Client: My target is the fibronectin type-III domain of the human E3 ubiquitin-protein ligase TRIM9: VPATPILQLEECCTHNNSATLSWKQPPLSTVPADGYILELDDGNGGQFREVYVGKETMCTVDGLHFNSTYNARVKAFNKTGVSPYSKTLVLQTSEV

My starting nanobody is: EVQLVESGGGLVQPGGSLRLSCAASGFTDDISFMGWFRQAPGQEREFVALILIRTGLTDYSDSARGRFTISRDNAKNTVYLQMNSLKPEDTGVYFCAAVDRTSSDGAPGRFYWGQGTQVTVSS

Predicted structure:
């Protein structure tokens, strides 16, 4: 099972209607991932929904409400299983 | 009892096509995602493709991208792998895999596996 990824917000690339998130495996991890699944809630404390699956370690999520709070989490998978979710990251989109 | 049943394997010439199917049954929770891994003799099982069952988002290995297409049926319990432009290096046993939606923070998920279907690409 891959190590749980570490999720970060790219603040330089987060705007009023989008957020850019990046993640990486912990240092010294030896178990490669085949891919990652990124989830985001709907900004109102609702259910998480998948917004990305793939091998990349960065994703820009568009179509967000401005000046709003979202929660994000990411997990990794490979042939041996699926990692736990990362710690939930709280992000805020900017005003206009 | 959880079961994954693959079908559609066979012998095909290089450049040919095959369509694999995987039917899931016996899950008590919703299936989170399903996918395909393959294993050539003497090799480790390798990722080919997956689909997130609720959203339909897909991902492929580099070797599959552009040639293979994963899809799901309307009932969301059967997935298909359309394999085009097959090459001899695609030869192997193709395993269906699934993870159910049973999740809690901090709990790792594990794959359920089918028995596999043989794909042989040979002239």
């Amino acid at each position: 099972v891959p190590a749980t990824p570490i999720l970060q917000l790219e603040e330089c690339c987060t705007h009023n209607n989008s957020a850019t998130l990046s993640w990486k495996q912990p240092p010294l991890s030896t178990v490669p991932a085949d891919g990652y699944i990124l989830e985001l809630d709907d900004g109102n404390g609702g259910q998480f929904r998948e917004v990305y699956v793939g091998k990349e370690t960065m994703c820009t999520v568009d179509g967000l409400h401005f000046n709003s709070t979202y929660n994000a989490r990411v997990k990794a998978f490979n042939k041996t299983g699926v990692s736990p979710y990362s710690k939930t990251l709280v992000l805020q989109t900017s005003e206009v | 009892e959880v079961q994954l049943v693959e079908s559609g394997g066979g012998l095909v010439q290089p450049g040919g096509s095959l369509r694999l199917s995987c039917a899931a049954s016996g899950f008590t929770d919703d299936i989170s995602f399903m996918g395909w891994f393959r294993q050539a003799p003497g090799q480790e099982r390798e990722f080919v493709a997956l689909i997130l069952i609720r959203t339909g988002l897909t991902d492929y290995s580099d070797s599959a991208r552009g040639r293979f297409t994963i899809s799901r049926d309307n009932a969301k319990n059967t997935v298909y792998l359309q394999m085009n432009s097959l090459k001899p290096e695609d030869t192997g046993v193709y395993f269906c895999a699934a993870v159910d939606r049973t999740s809690s923070d901090g709990a790792p998920g594990r794959f359920y596996w089918g028995q596999g279907t043989q794909v042989t690409v040979s002239s």

How does it sit?

Consultant: All structures and binding outcomes here are computed, not measured. Numbering runs sequentially along each chain.

The binder's CDR2 lies against the target strand from Glu50 to Gly54, while CDR3 follows the target loop from Lys79 to Pro84. Binder Phe47 and Leu50 cover target Phe77, and framework residues Phe37 and Glu44 meet target Lys79.

Client: What do the binder substitutions p.Leu52Phe and p.Arg54Glu do?

Consultant: In CDR2, Leu52 rests on target Ile37, Glu50 and Val53; Arg54 has no stable partner. The variant comes out far behind in the prediction. Phe52 keeps those neighbours and Glu54 stays free, but contacts elsewhere with target Glu50, Asn78 and Lys79 disappear. The ring may shift the binder, or target Glu50 may repel the new acid.

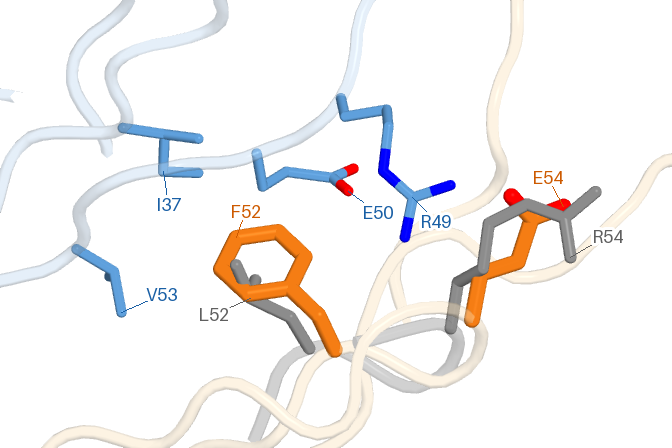
Binder p.Leu52Phe and p.Arg54Glu near target Ile37, Arg49, Glu50 and Val53, with old side chains gray, new ones orange and target residues blue. Only one of the repeated predictions is pictured each time, with dashes for its possible hydrogen bonds; only those that persist from model to model count as bonds in the text.

Client: And p.Thr55His with p.Thr58Ile?

Consultant: In CDR2, Thr55 leans on target Glu50, and Thr58 grazes target Val53. The modelled interface deteriorates sharply, leaving no reliable placement. Histidine may be too bulky beside Glu50, though either change could be responsible.

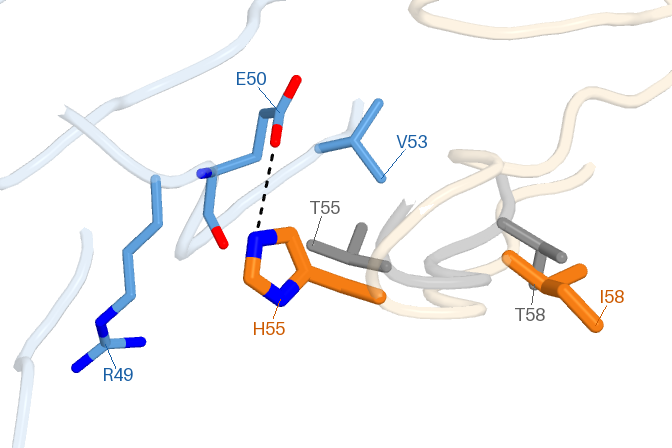
Binder p.Thr55His and p.Thr58Ile beside target Arg49, Glu50 and Val53.

Client: What about p.Phe33Gln with p.Leu57Val?

Consultant: CDR1's Phe33 touches target Ile37 and Val82, while CDR2's Leu57 spans target Glu50, Val51 and Tyr52. This is a much poorer predicted binder, whose position is uncertain. Both substitutions remove nonpolar surface, which may loosen the packing.

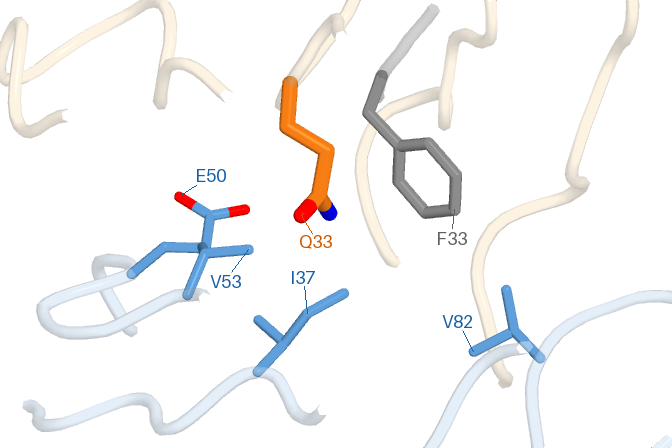
Binder p.Phe33Gln with target Ile37, Glu50, Val53 and Val82.

Client: How do p.Ala107Asp and p.Gly109Gln fare?

Consultant: In CDR3, Ala107 brushes target Pro84, and Gly109 forms a backbone-to-backbone hydrogen bond with target Val82. The pair comes out ahead in the prediction and becomes the current lead. Contacts are unchanged, so they don't explain the gain. Replacing flexible glycine might steady the loop.

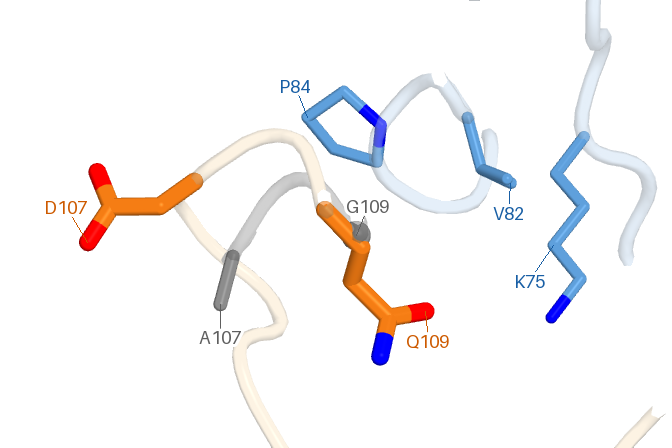
Binder p.Gly109Gln and p.Ala107Asp near target Lys75, Val82 and Pro84.

Client: What happens with p.Asp59Lys and p.Pro108Gly?

Consultant: CDR2's Asp59 lies against target Val53 and Gly54, and CDR3's Pro108 against target Val1 and Pro84. The prediction puts this far behind the current lead, without a trustworthy pose. Lysine may be repelled by target Lys55, and glycine may slacken CDR3.

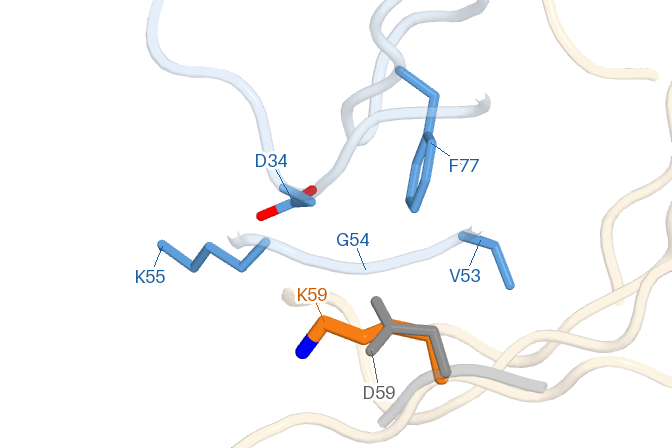
Binder p.Asp59Lys among target Asp34, Val53, Gly54 and Lys55.

Client: And p.Arg101Ser with p.Asp107Thr?

Consultant: In the current lead, CDR3's Arg101 forms a salt bridge with target Glu50, and Asp107 skims target Pro84. Predicted binding is about level, so neither change is kept. Ser101 loses the bridge, suggesting it is dispensable, and Thr107 remains peripheral.

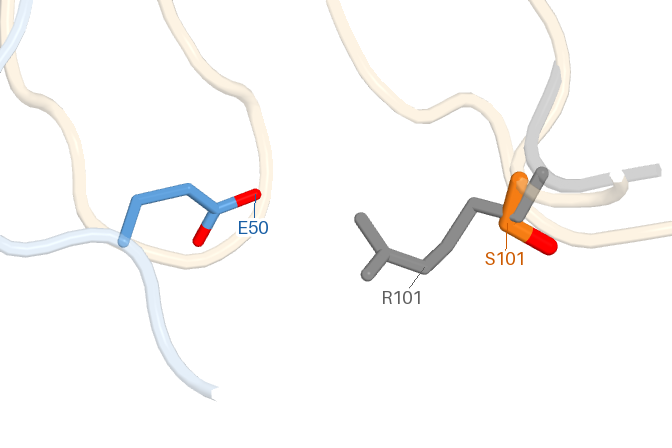
Binder p.Arg101Ser beside target Glu50.

Client: What of the round with p.Asp105Asn and p.Pro108Thr?

Consultant: CDR3's Asp105 has no lasting contact in this lead, while Pro108 meets target Val1 and Pro84. The modelled interface holds roughly steady, and the lead stays. Asn105 grazes target Arg73 and Tyr85, and Thr108 preserves the packing, so proline's ring seems unnecessary.

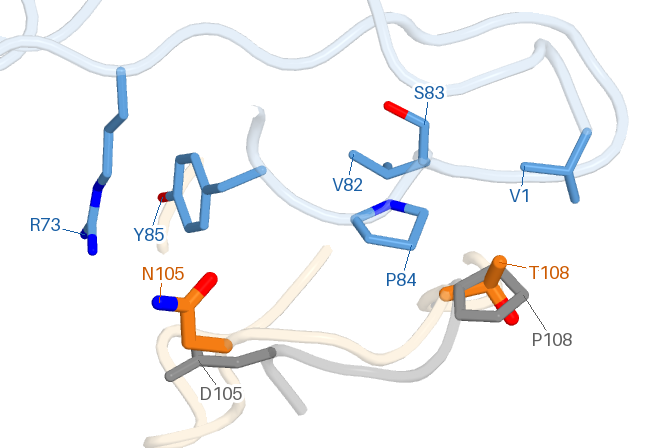
Binder p.Pro108Thr and p.Asp105Asn with target Val1, Arg73, Pro84 and Tyr85.

Client: How about p.Asp107Met with p.Phe111His?

Consultant: Asp107 only skims target Pro84, whereas CDR3's Phe111 covers target Lys79, Gly81 and Val82. The variant is a far poorer predicted binder and cannot be placed confidently. A smaller, more polar ring may cover that loop badly, although methionine could contribute.

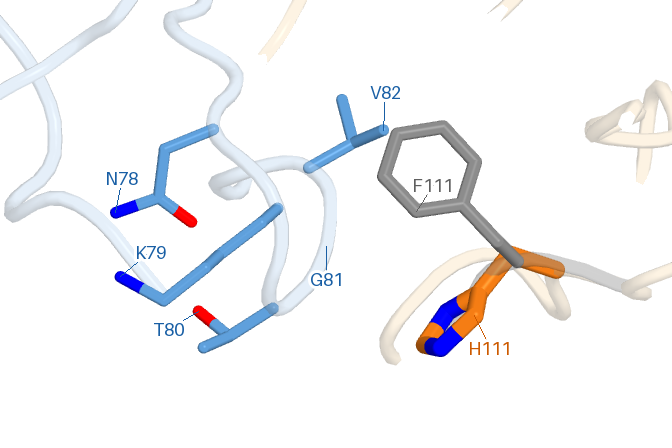
Binder p.Phe111His, overlaid on the earlier pose, along target Asn78 to Val82.

Client: And p.Pro108Ala with p.Phe111Trp?

Consultant: Pro108 sits on target Val1 and Pro84, and Phe111 on that same loop. The modelled interface improves, making this the current lead. Ala108 retains both contacts, while Trp111 meets target Phe77 and Gly81 and hydrogen-bonds to the backbone of target Asn78. Binder Asp105 also gains a salt bridge to target Arg73 and contact with target Tyr85. Tryptophan's broad ring and NH donor plausibly help, but its effect isn't isolated.

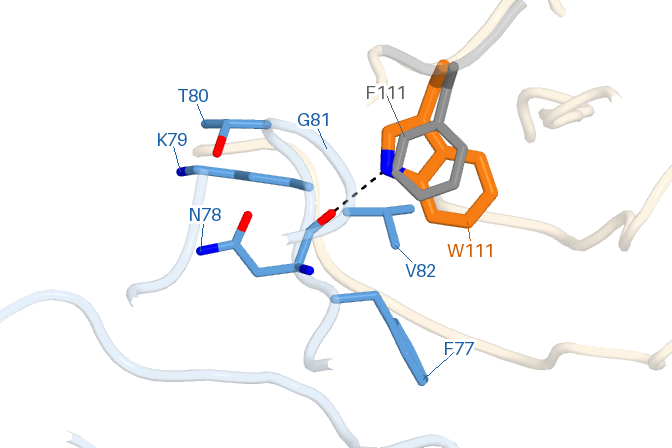
Binder p.Phe111Trp along target Phe77 to Val82.

Client: What do p.Leu52Gln and p.Gln109Asn do?

Consultant: Leu52 nestles against target Ile37, Glu50 and Val53, and Gln109 holds the backbone bond to target Val82. The pair falls far behind in the prediction, with no dependable pose. A polar amide probably suits Leu52's largely hydrophobic patch poorly, and asparagine might alter CDR3's shape.

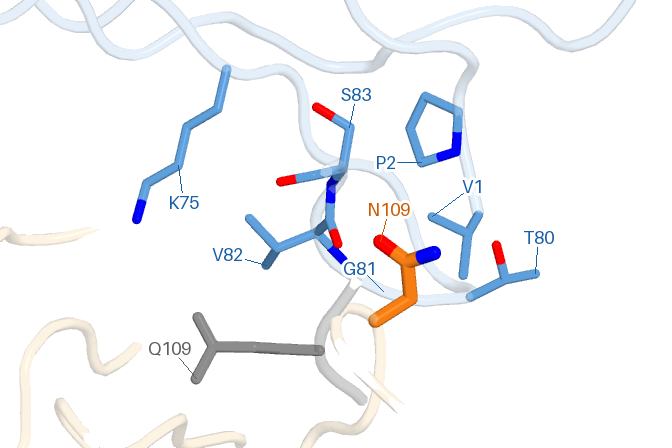
Binder p.Gln109Asn, overlaid on the earlier pose, near target Lys75, Gly81 and Val82.

Client: And p.Asp105Gln with p.Gly106Tyr?

Consultant: Asp105 pairs with target Arg73 and meets target Tyr85 through packing and a backbone hydrogen bond; neighbouring Gly106 brushes target Pro84. This is a comparable predicted binder and isn't carried forward. Gln105 loses the salt bridge but keeps both Tyr85 contacts, and Tyr106 hardly reaches Pro84. The charge therefore seems optional.

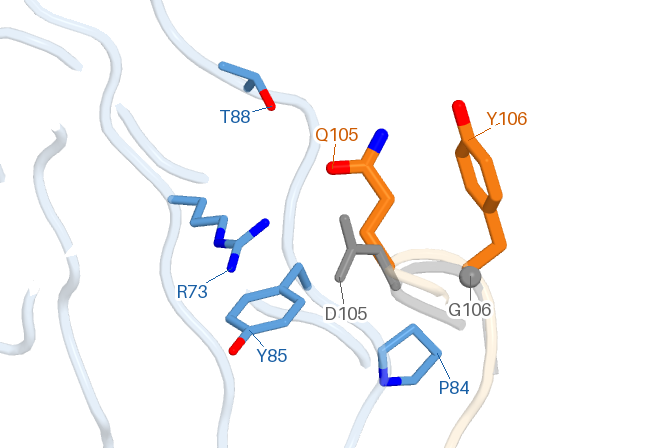
Binder p.Asp105Gln and p.Gly106Tyr near target Arg73, Pro84 and Tyr85.

Client: How do p.Phe33Pro and p.Arg110Ser fare?

Consultant: Phe33 now contacts target Ile37, Lys75 and Val82, while CDR3's Arg110 grazes target Thr80 and Gly81. The prediction is essentially a tie, so the lead stands. Pro33 only brushes Ile37, and Ser110 keeps arginine's light contacts. Binder Thr55 gains a hydrogen bond to target Glu50 and Trp111 reaches target Val82, perhaps offsetting the lost aromatic packing.

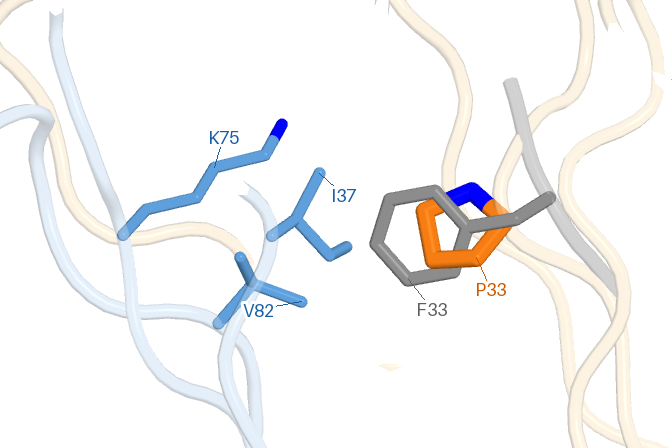
Binder p.Phe33Pro facing target Ile37, Lys75 and Val82.

Client: What about p.Ala108Leu with p.Gln109Trp?

Consultant: Ala108 touches target Val1 and Pro84, next to Gln109's backbone bond with target Val82. The modelled interface deteriorates severely, and no convincing arrangement emerges. Two larger neighbours may crowd a stretch where the backbones need to approach closely.

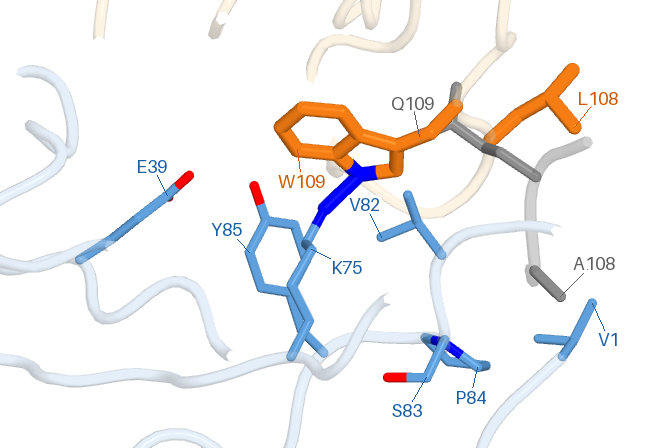
Binder p.Gln109Trp and p.Ala108Leu among target Val1, Lys75, Val82 and Pro84.

Client: And p.Phe33Ile with p.Asp107Ala?

Consultant: Phe33 presses on target Ile37, Lys75 and Val82, and Asp107 skims target Ser83 and Pro84. This is a better predicted binder and becomes the current lead. Both new residues touch those respective partners only lightly. Binder Thr55 gains a hydrogen bond to target Glu50, Val99 meets target Val82, and Trp111 exchanges target Phe77 for Thr80. A smaller residue at 33 may let its surroundings settle, though neither substitution can take sole credit.

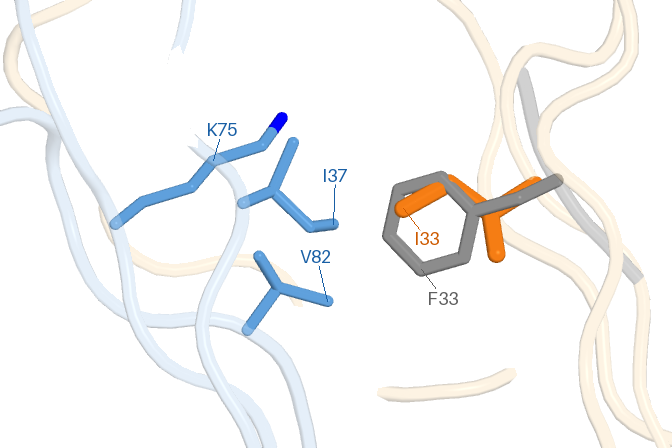
Binder p.Phe33Ile facing target Ile37, Lys75 and Val82.

Client: What of the round with p.Leu57Val and p.Gln109Asp?

Consultant: Leu57 lies along target Glu50 to Tyr52, and Gln109 bonds to the backbone of target Val82. The variant comes out far behind in the prediction. Val57 reaches only target Val53, while Asp109 keeps the bond. Binder Thr55 and Asp59 lose packing against target Glu50 and Gly54 respectively, although Arg110 gains target Val1. Valine may be too short, consistent with the earlier round containing it, but it never appears alone.

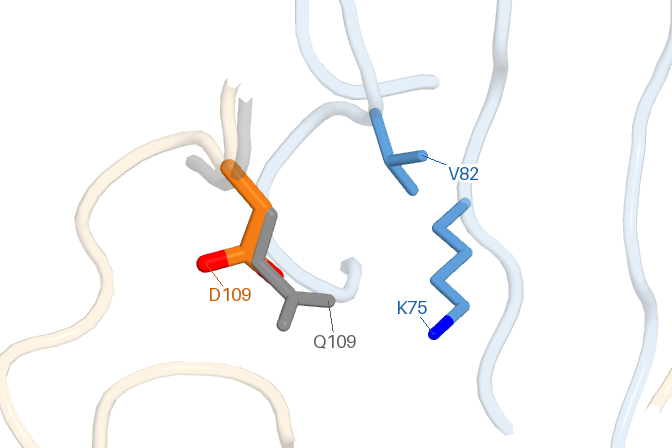
Binder p.Gln109Asp beside target Lys75 and Val82.

Client: And p.Ala107Val with p.Trp111Ser?

Consultant: Ala107 brushes target Ser83 and Pro84; Trp111 bonds to the backbone of target Asn78 and covers target Thr80 to Val82. The result is a much poorer predicted binder, lacking a reliable pose. Losing the large ring is the likelier cause, since position 107 tolerates several residues.

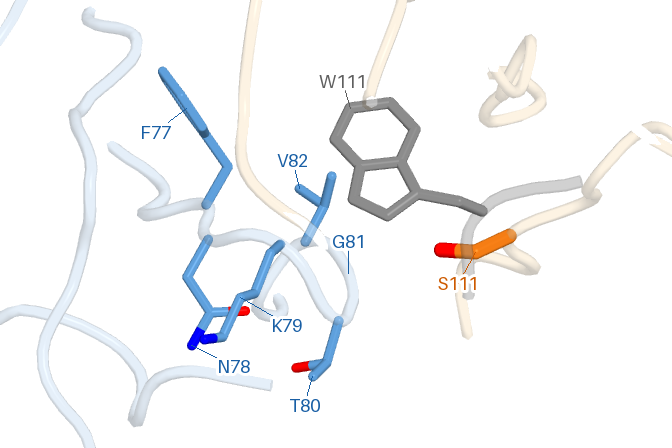
Binder p.Trp111Ser along target Phe77 to Val82.

Client: Which design is best overall?

Consultant: The current lead, far ahead of the start in the prediction and with a confidently modelled interface: EVQLVESGGGLVQPGGSLRLSCAASGFTDDISIMGWFRQAPGQEREFVALILIRTGLTDYSDSARGRFTISRDNAKNTVYLQMNSLKPEDTGVYFCAAVDRTSSDGAAQRWYWGQGTQVTVSS

It carries p.Phe33Ile, p.Pro108Ala, p.Gly109Gln and p.Phe111Trp, with position 107 back to alanine.

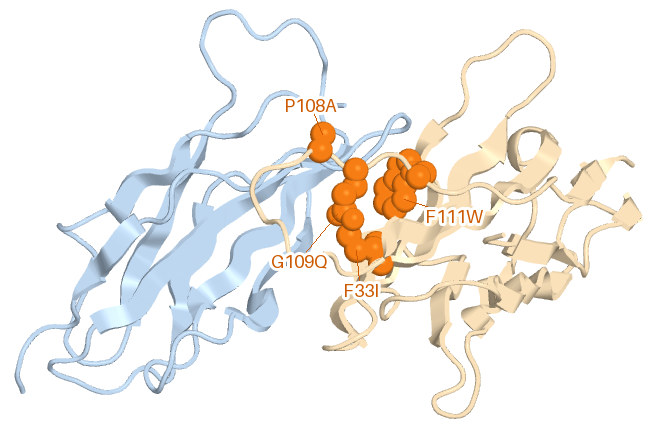
The whole final complex, with the target pale blue, the binder pale orange and side chains differing from the start as orange spheres.

Client: So what does this target want from a binder?

Consultant: Substitutions come in pairs here, so individual preferences are inferred. Against the target's Glu50 to Gly54 strand, the predictions favor keeping binder Leu52 and Leu57 for aliphatic packing, small polar Thr55 and acidic Asp59. Binder Phe37, Glu44, Phe47 and Leu50 hold the region around target Phe77 and Lys79, though alternatives are unexplored.

Along the target's Asn78 to Pro84 loop, they favor a large aromatic at binder position 111, preferably tryptophan, a compact residue such as alanine at 108, and glutamine at 109, whose backbone bonds to target Val82. Binder position 33 suits isoleucine and needs no aromatic ring, while the salt bridges from 101 and 105 appear optional.

The predictions argue against aromatic or polar replacements at binder position 52, shortening 57, positive charge at 59, glycine or bulk at 108, and smaller polar residues at 111. Asparagine, aspartate and tryptophan at 109 also appear only in much poorer predicted binders.